# Fitting an antibody to an acidic patch on a bacterial regulator

A surface crowded with carboxylates is awkward to bind. Aspartate and glutamate are comfortable in water, and a protein that covers them has to make up for the water it displaces. The site here, on a putative transcriptional regulator from bacteria, mixes these acids with aromatic and aliphatic side chains. The binder is an antibody Fv.

All structures and binding outcomes below come from computation, not from experiment.

Target sequence: MHGSFCIDISENIDIINVMNPIDVFKALSNESRLQILQWLKEPYAHFKPHEGVDMEEIGVCVSQITEKLNMTQSTASQYLTILQRAGLITTKRIGKFTYYQRDEEAIRQLAQYTMSEM

Starting antibody: VH: QVQLQQSGPRLVRPSQTLSLTCAISGDSVTKELVRWSWIRQSPSRGLEWLGRTFYYSEWENDYAVSVKSRITVNPDTSRNQFTLQLNSVTPEDTALYYCARRIVRRGRSSKLMFDYWGQGTLVTVSS VL: QSALTQPASVSGSPGQSITISCTGTSSNIGSGGLINWYQQHPDKAPKVLLYEASKRPSGVSSRFSGSKSGNTASLTISGLQAEDQADYHCSSFAESNGYVFGGGTKLTVL

Predicted structure:
């Protein structure tokens, strides 16, 4: 294996997503970044909807994550960028706000990788 | 196959409460990653989303700002259905009312759409 | 007063291509809001044609395509057929108001 996730999940002629597992594990090797993923797994358990958005459909606003982390917005944004670049979260911009969701497909691919390669 | 069957009165007097029911077959009102919505249609406003209910470890509700003070959407797990109550109706609430399921799927491969709709109930609000 | 503006009607002849526009603001269509298109035949509930601006659910003909540029989403119907005569609605997420729809476009096939 080239360290890529090779699971084909084409339902609507989607391109196969390939994740580098080293980059993923580097992104996860921080307690705060892991905590962000745990919150985004169950957003209604940890946050209230921002501006009436559905947190499972749209996501959780960067300001809500920053407040819950109790960190500067620049630090929280860096953590979210690391997670996004690793493919573990996705972003949606609506108006002036940026929302984040956990990428459930990426998590499933990581789970499959750990089961089959590790 | 998922089917949404609506029921409820077609005539409601001003100032009273409009009540409609949407019975679900082929799915569960507690199904994950879906939302159970009410949408109405009139010539003057077109399609208008009113609100939703859904289960996420407990019941959640969201309502459109335009009706938030008057609307309640309630699930009924024992009958596998959900209801619309719209209080203090006026003739401007005359519309064709639909229940609908919206798919919500977390992650970037989202099929975010209203995929199943009820047959519609025309509700007239008049004296 | 719909938050999303569509032409009231369009027409085309069988075999032609037509395009229906849906114009919003930077806060909905322009910001990449959740853009759907719905087809509604007379006395029927709407049926989804496109989600995410351009993606087709299973069973929707490839004659239906969609795009977005700036604050305008577009639905294109190629190879126009008589059964395409219907109303067409765009929708998007709207901050603080859940979902908004366009006023609808009546397509007449000549």
């Amino acid at each position: 294996m080239h360290g890529s996730f090779c699971i084909d999940i084409s339902e609507n002629i989607d391109i196969i997503n390939v994740m580098n597992p080293i980059d993923v594990f580097k992104a996860l090797s921080n307690e705060s970044r892991l905590q962000i993923l745990q919150w985004l797994k169950e957003p209604y358990a940890h946050f209230k909807p921002h501006e009436g958005v559905d947190m499972e459909e749209i996501g959780v606003c960067v300001s809500q994550i920053t407040e819950k982390l109790n960190m500067t917005q620049s630090t929280a944004s860096q953590y979210l960028t690391i997670l996004q670049r690793a493919g573990l979260i996705t972003t949606k911009r609506i108006g002036k706000f940026t929302y984040y969701q956990r990428d459930e497909e990426a998590i499933r691919q990581l789970a499959q990788y750990t089961m089959s390669e590790m | 196959q998922v089917q949404l069957q609506q029921s409820g009165p077609r005539l409601v007097r001003p100032s009273q409460t409009l009540s409609l029911t949407c019975a679900i077959s082929g799915d569960s009102v507690t199904k994950e990653l879906v939302r159970w919505s009410w949408i109405r249609q009139s010539p003057s406003r077109g399609l208008e989303w009113l609100g939703r209910t859904f289960y996420y470890s407990e019941w959640e509700n969201d309502y459109a700002v335009s009706v938030k003070s008057r609307i309640t959407v309630n699930p009924d797990t024992s009958r596998n259905q959900f209801t619309l109550q719209l209080n203090s109706v006026t003739p401007e609430d005359t519309a064709l009312y639909y229940c609908a399921r919206r798919i919500v799927r977390r992650g970037r491969s989202s099929k975010l759409m209203f995929d199943y709709w009820g047959q519609g109930t025309l509700v007239t609000v008049s004296s | 007063q719909s938050a999303l503006t569509q032409p009231a009607s369009v027409s085309g002849s069988p075999g032609q291509s037509i395009t229906i526009s849906c114009t919003g603001t930077s806060s909905n269509i322009g910001s990449g809001g959740l853009i759907n298109w719905y087809q509604q035949h007379p006395d029927k509930a709407p049926k989804v044609l496109l989600y995410e601006a351009s993606k087709r659910p299973s069973g929707v003909s490839s004659r239906f395509s969609g795009s977005k540029s700036g604050n305008t989403a577009s639905l294109t119907i190629s190879g126009l057929q008589a059964e395409d005569q219907a109303d067409y609605h765009c929708s998007s997420f709207a901050e603080s108001n859940g979902y908004v729809f366009g006023g609808g476009t009546k397509l007449t096939v000549l």

Residues are numbered sequentially along each chain, not by an antibody convention. Each step is compared with the reference, meaning the best design so far.

## Around target E57

Q: Would heavy-chain L112→S help or hurt the predicted interaction with the target?

A: Help, by a large margin, and this variant becomes the reference. The leucine, in CDR-H3, rests against target E57 but cannot hydrogen bond to its carboxylate. Serine keeps the contact and adds that bond, which probably makes the acid easier to bury. Elsewhere, heavy-chain Y56 gains a hydrogen bond to target E42, while heavy-chain K111 loses its salt bridge to target E11.

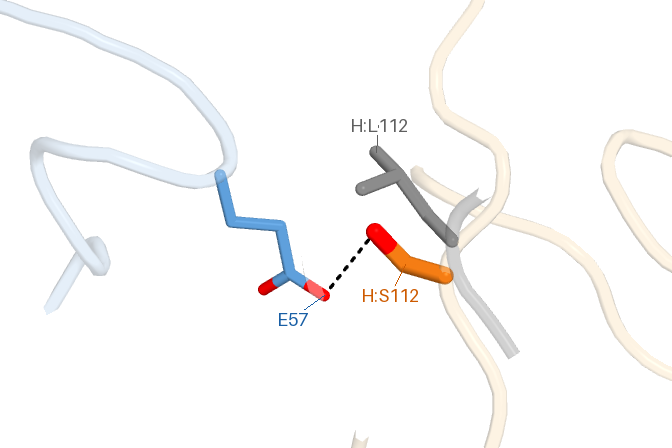
Heavy-chain L112→S beside target E57, with the old side chain in gray, the new one in orange and the target in blue. In every panel, a dashed line is a polar contact in that particular model; the discussion ignores those that don't recur across predictions.

Q: If the binder carried light-chain Y99→H, would its predicted binding get stronger?

A: No, it is predicted to weaken, so the reference stays. This CDR-L3 tyrosine lies against target E57 and hydrogen bonds to it, whereas histidine only grazes it. The shorter side chain probably cannot put a donor where the tyrosine hydroxyl sits.

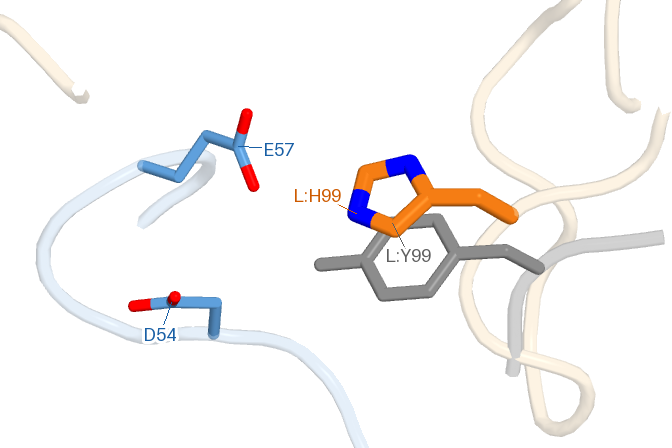
Light-chain Y99→H with target D54 and E57.

## The acidic loop and CDR-H3

Q: Heavy-chain R35→Y together with S110→H: good idea or bad idea for binding?

A: Bad idea; predicted binding drops sharply. In the reference, heavy-chain R35 in CDR-H1 forms salt bridges with target D54 and E56, while S110 in CDR-H3 only brushes target E57 and K92. The variant cannot be placed reliably on the target, so its contacts are unknown. Removing a positive charge from the acidic loop is a plausible cause, but the step does not separate the mutations.

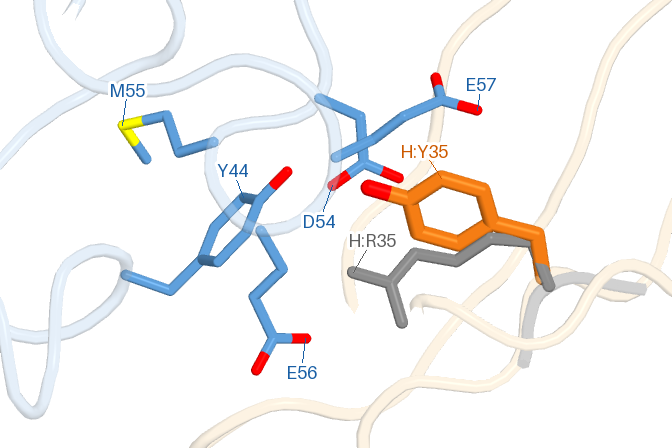
Heavy-chain R35→Y, overlaid on the reference pose, with target Y44, D54, E56 and E57.

Q: What is the predicted binding consequence of heavy-chain R108→Q?

A: None. The CDR-H3 arginine hydrogen bonds to target N17, leans on T90 and forms a salt bridge with D103. Glutamine retains only the T90 contact, and heavy-chain R35 also stops packing against target E56. The lost polar contacts apparently add little, perhaps because water replaces them easily. The reference keeps its arginine.

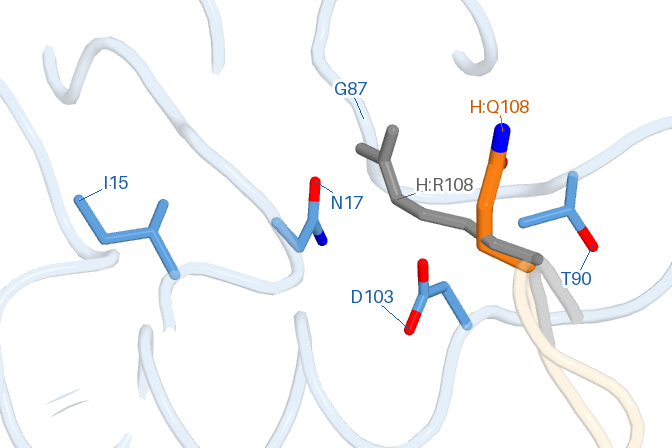
Heavy-chain R108→Q near target N17, T90 and D103.

Q: How do heavy-chain S110→D and S112→M together affect the computed favourability of binding?

A: It goes down a long way. Methionine still touches target E57 but gives up the serine's hydrogen bond, and the aspartate finds no lasting partner. Heavy-chain Y56 and G107 lose their hydrogen bonds to target E42 and K92, respectively, and heavy-chain R35 loses its packing on target E56. The result fits a need for a small donor at heavy-chain 112, although adding an acid near an acidic surface may also cost something.

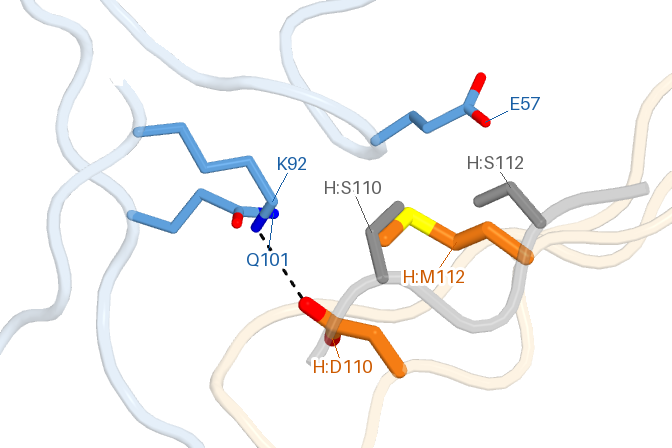
Heavy-chain S110→D and S112→M with target E57, K92 and Q101.

Q: Heavy-chain M113→Y: keep or toss, binding-wise?

A: Either, since predicted binding is about the same. Neither side chain makes a lasting contact with the target from this CDR-H3 position, which probably explains the indifference. Methionine stays in the reference.

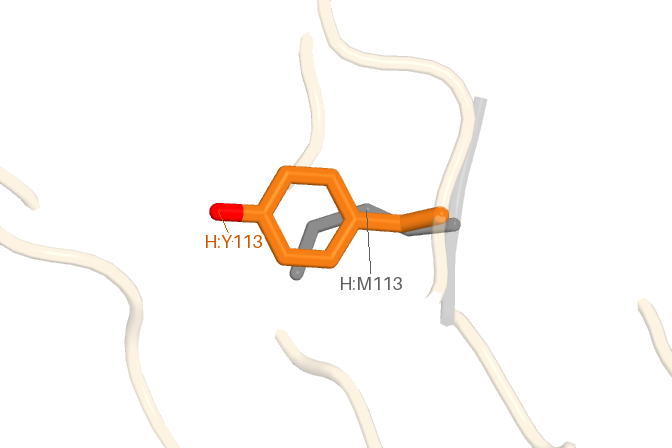
Heavy-chain M113→Y, with no target residue close enough to draw.

## The heavy-chain arginines

Q: Would heavy-chain R52→E help or hurt the modelled interaction?

A: Hurt, and badly. This CDR-H2 arginine sits against target D54 and forms a salt bridge with it. The glutamate variant has no trustworthy bound pose, so the explanation is an inference: reversing the charge would replace an attraction with repulsion between carboxylates.

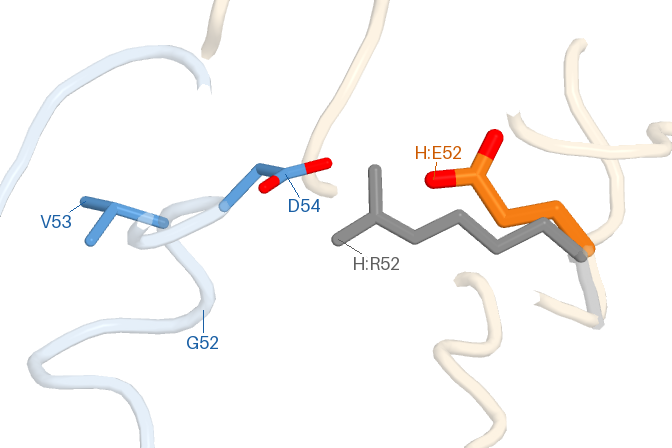
Heavy-chain R52→E, overlaid on the reference pose, with target G52, V53 and D54.

Q: If the binder carried heavy-chain R35→Y and R108→N, would binding get stronger?

A: No, it is predicted to become much weaker. The mutations remove the arginines that pair with target D54 and E56 and with target D103, and the variant's placement is too uncertain to read new contacts from. Because glutamine is tolerated at heavy-chain 108, and both variants containing R35→Y fare poorly, suspicion falls on position 35. That mutation is not tested alone, however.

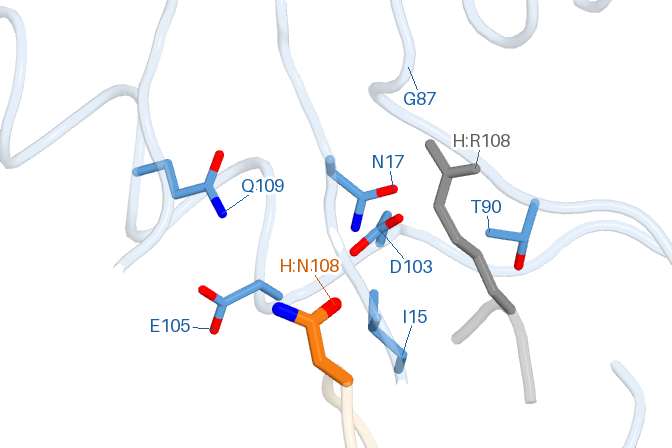
Heavy-chain R108→N, overlaid on the reference pose, near target N17, T90 and D103.

Q: Heavy-chain R106→K plus G107→Y: good idea or bad idea?

A: Bad idea; predicted binding drops. From CDR-H3, R106 forms salt bridges with target E56 and E104 and hydrogen bonds to the backbone of target L40 and K41. Lysine has the same charge yet holds none of these contacts. The tyrosine only skims target E105, and the glycine's backbone hydrogen bond to target K92 disappears.

Heavy-chain Y56 also loses its hydrogen bonds to target K41 and E42, while heavy-chain R108 picks up contact with target E105. Arginine's broad guanidinium group may bridge partners that lysine cannot, but replacing a flexible glycine could equally reshape the loop.

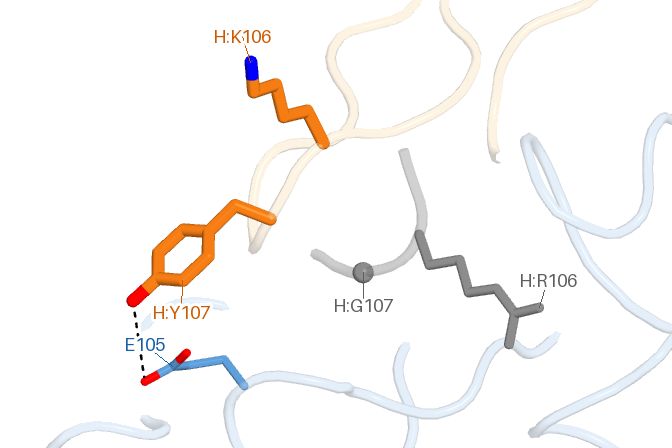
Heavy-chain R106→K and G107→Y near target E105, with the old binder overlaid on the new pose.

## CDR-H2 and target Y44

Q: How does heavy-chain F54→V affect the computed favourability of binding?

A: It falls steeply. Phenylalanine rests on target Y44, in a helix, while the smaller valine makes no stable contact. The antibody shifts: heavy-chain R35 loses its salt bridge to target E56, R52 its packing on target D54, and Y56 its hydrogen bond to the target K41 backbone. New CDR-H3 contacts with target E56, Q101 and D103 evidently do not compensate. The ring seems to help hold the surrounding polar contacts in register.

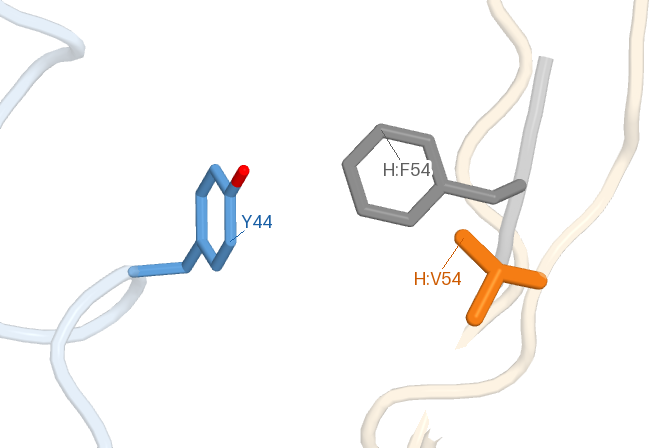
Heavy-chain F54→V beside target Y44.

Q: Heavy-chain E60→R: keep or toss?

A: Keep; predicted binding improves, and this becomes the reference. Both side chains lie against target Y44, and no new salt bridge appears. Heavy-chain Y56 even loses its bond to the target K41 backbone and its packing on E42, and heavy-chain G107 loses its bond to target K92. The contacts therefore do not explain the gain. A better long-range charge match to the acidic surface is one possibility.

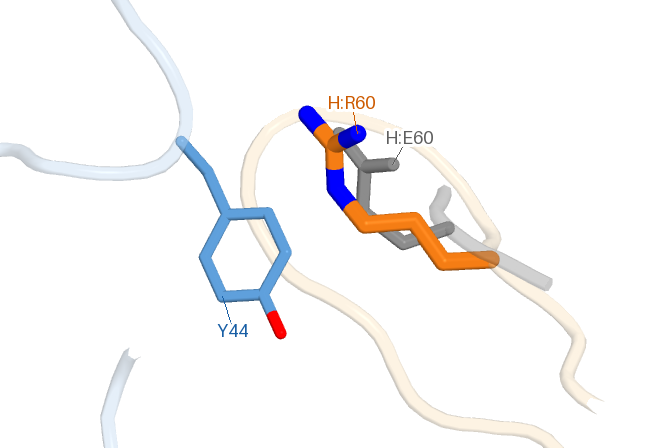
Heavy-chain E60→R beside target Y44.

## The light-chain side of the interface

Q: Would light-chain K55→F help or hurt the predicted interaction?

A: Neither, really. The CDR-L2 lysine only just reaches target I13, and phenylalanine makes no persistent contact. The position seems too peripheral for this swap to matter, and the reference is unchanged.

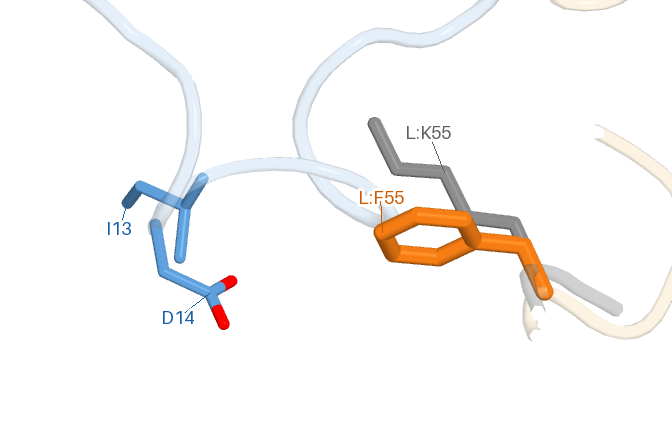
Light-chain K55→F near target I13 and D14.

Q: If the binder carried heavy-chain R105→Y and light-chain E95→L, would binding get stronger?

A: Yes, it is predicted to strengthen, and both mutations join the reference. Before this step, light-chain E95 in CDR-L3 packs only against target F97. Leucine nestles among target E51, I94, F97 and Y99, a largely hydrophobic patch that should suit it better than a carboxylate. Heavy-chain 105 stays marginal, with arginine grazing target E56 and tyrosine grazing E56, E57 and Q101. The leucine makes the more visible change, but neither mutation is tested alone, so the credit belongs to the pair.

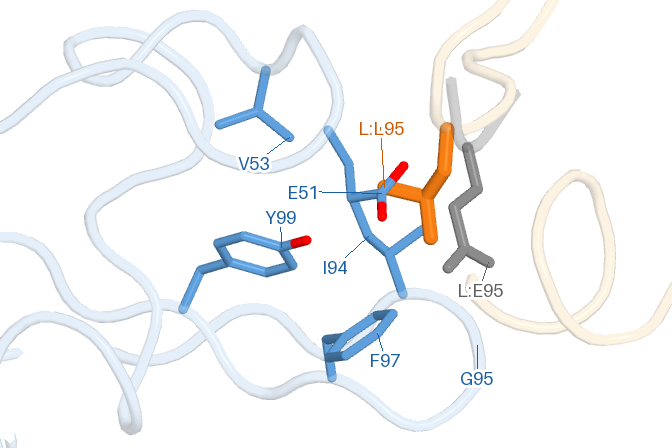
Light-chain E95→L among target E51, I94, F97 and Y99.

Q: Light-chain S96→K: good idea or bad idea for binding?

A: Neither; predicted binding holds steady, and serine stays. Both residues form a backbone-to-backbone hydrogen bond with target E51. Lysine trades the serine's additional hydrogen bond for packing against the same glutamate. The exchange may be even, or the backbone bond may be what matters here.

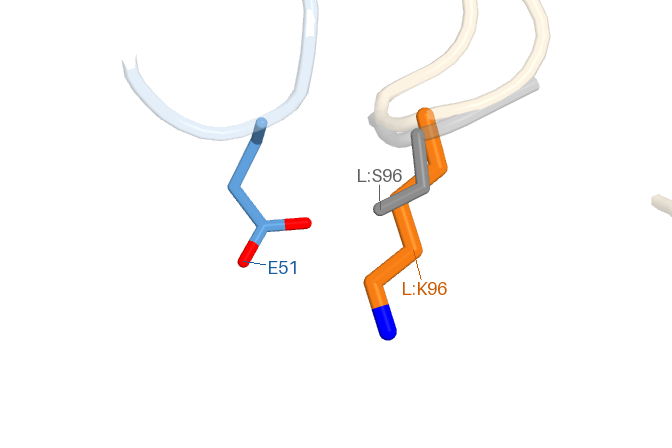
Light-chain S96→K beside target E51.

## CDR-H3 near target T90 and D103

Q: What does heavy-chain R108→K do to predicted binding?

A: Nothing. In the current reference, the arginine touches target N17 and forms a salt bridge with D103. Lysine rests on target T90 instead. As with glutamine, the salt bridge appears dispensable, and the mutation is not carried forward.

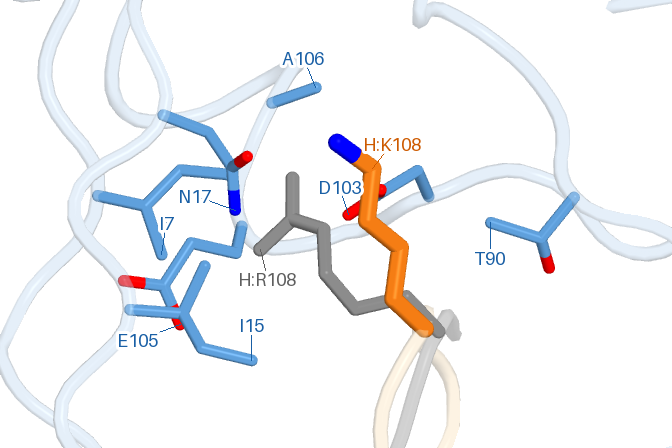
Heavy-chain R108→K near target N17, T90 and D103.

Q: How is the computed favourability of binding affected by heavy-chain R108→Y?

A: It is essentially unaffected, so the reference stands. Tyrosine lies against target I15 and T90, and its backbone hydrogen bonds to target D103. Heavy-chain S110 also gains a hydrogen bond to target K92. Quite different side chains seem to find comparable arrangements here.

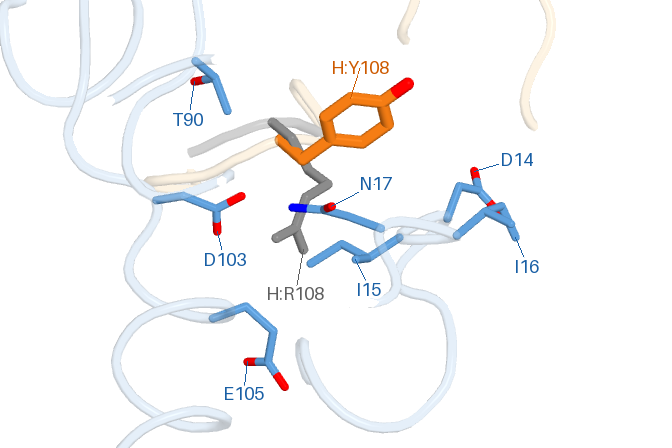
Heavy-chain R108→Y near target I15, T90 and D103.

## The whole interface

The best design carries heavy-chain E60→R, R105→Y and L112→S with light-chain E95→L. It is predicted to bind far better than the starting antibody, and its interface is modelled with confidence.

Final antibody: VH: QVQLQQSGPRLVRPSQTLSLTCAISGDSVTKELVRWSWIRQSPSRGLEWLGRTFYYSEWRNDYAVSVKSRITVNPDTSRNQFTLQLNSVTPEDTALYYCARRIVYRGRSSKSMFDYWGQGTLVTVSS VL: QSALTQPASVSGSPGQSITISCTGTSSNIGSGGLINWYQQHPDKAPKVLLYEASKRPSGVSSRFSGSKSGNTASLTISGLQAEDQADYHCSSFALSNGYVFGGGTKLTVL

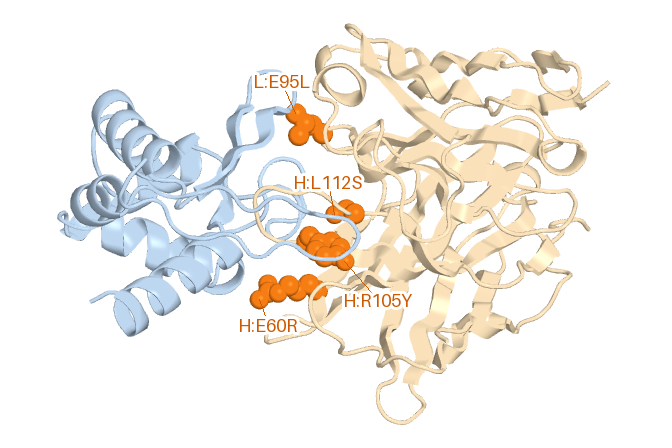
The final complex, with the target in pale blue, the binder in pale orange and side chains that differ from the start as orange spheres.

The predictions favour a binder that meets this target's acids with well-placed positive charges and hydrogen bond donors. Heavy-chain R35, R52 and R106 cover target D54, E56 and E104, although only R52 is tested on its own. Target E57 is best served by a small hydroxyl side chain at heavy-chain 112 and the long reach of tyrosine at light-chain 99.

Around that polar core, the predictions favour an aromatic ring at heavy-chain 54 against target Y44, and arginine over glutamate at heavy-chain 60. They also favour leucine at light-chain 95, on the patch around target I94 and F97, in combination with tyrosine at heavy-chain 105. Heavy-chain 108 and 113 and light-chain 55 and 96 tolerate the substitutions tried.

The changes to avoid, by these predictions, are pointing new acids at the acidic loop, removing the arginines that pair with it, taking hydrogen bond donors away from target E57, and shrinking heavy-chain F54 away from target Y44.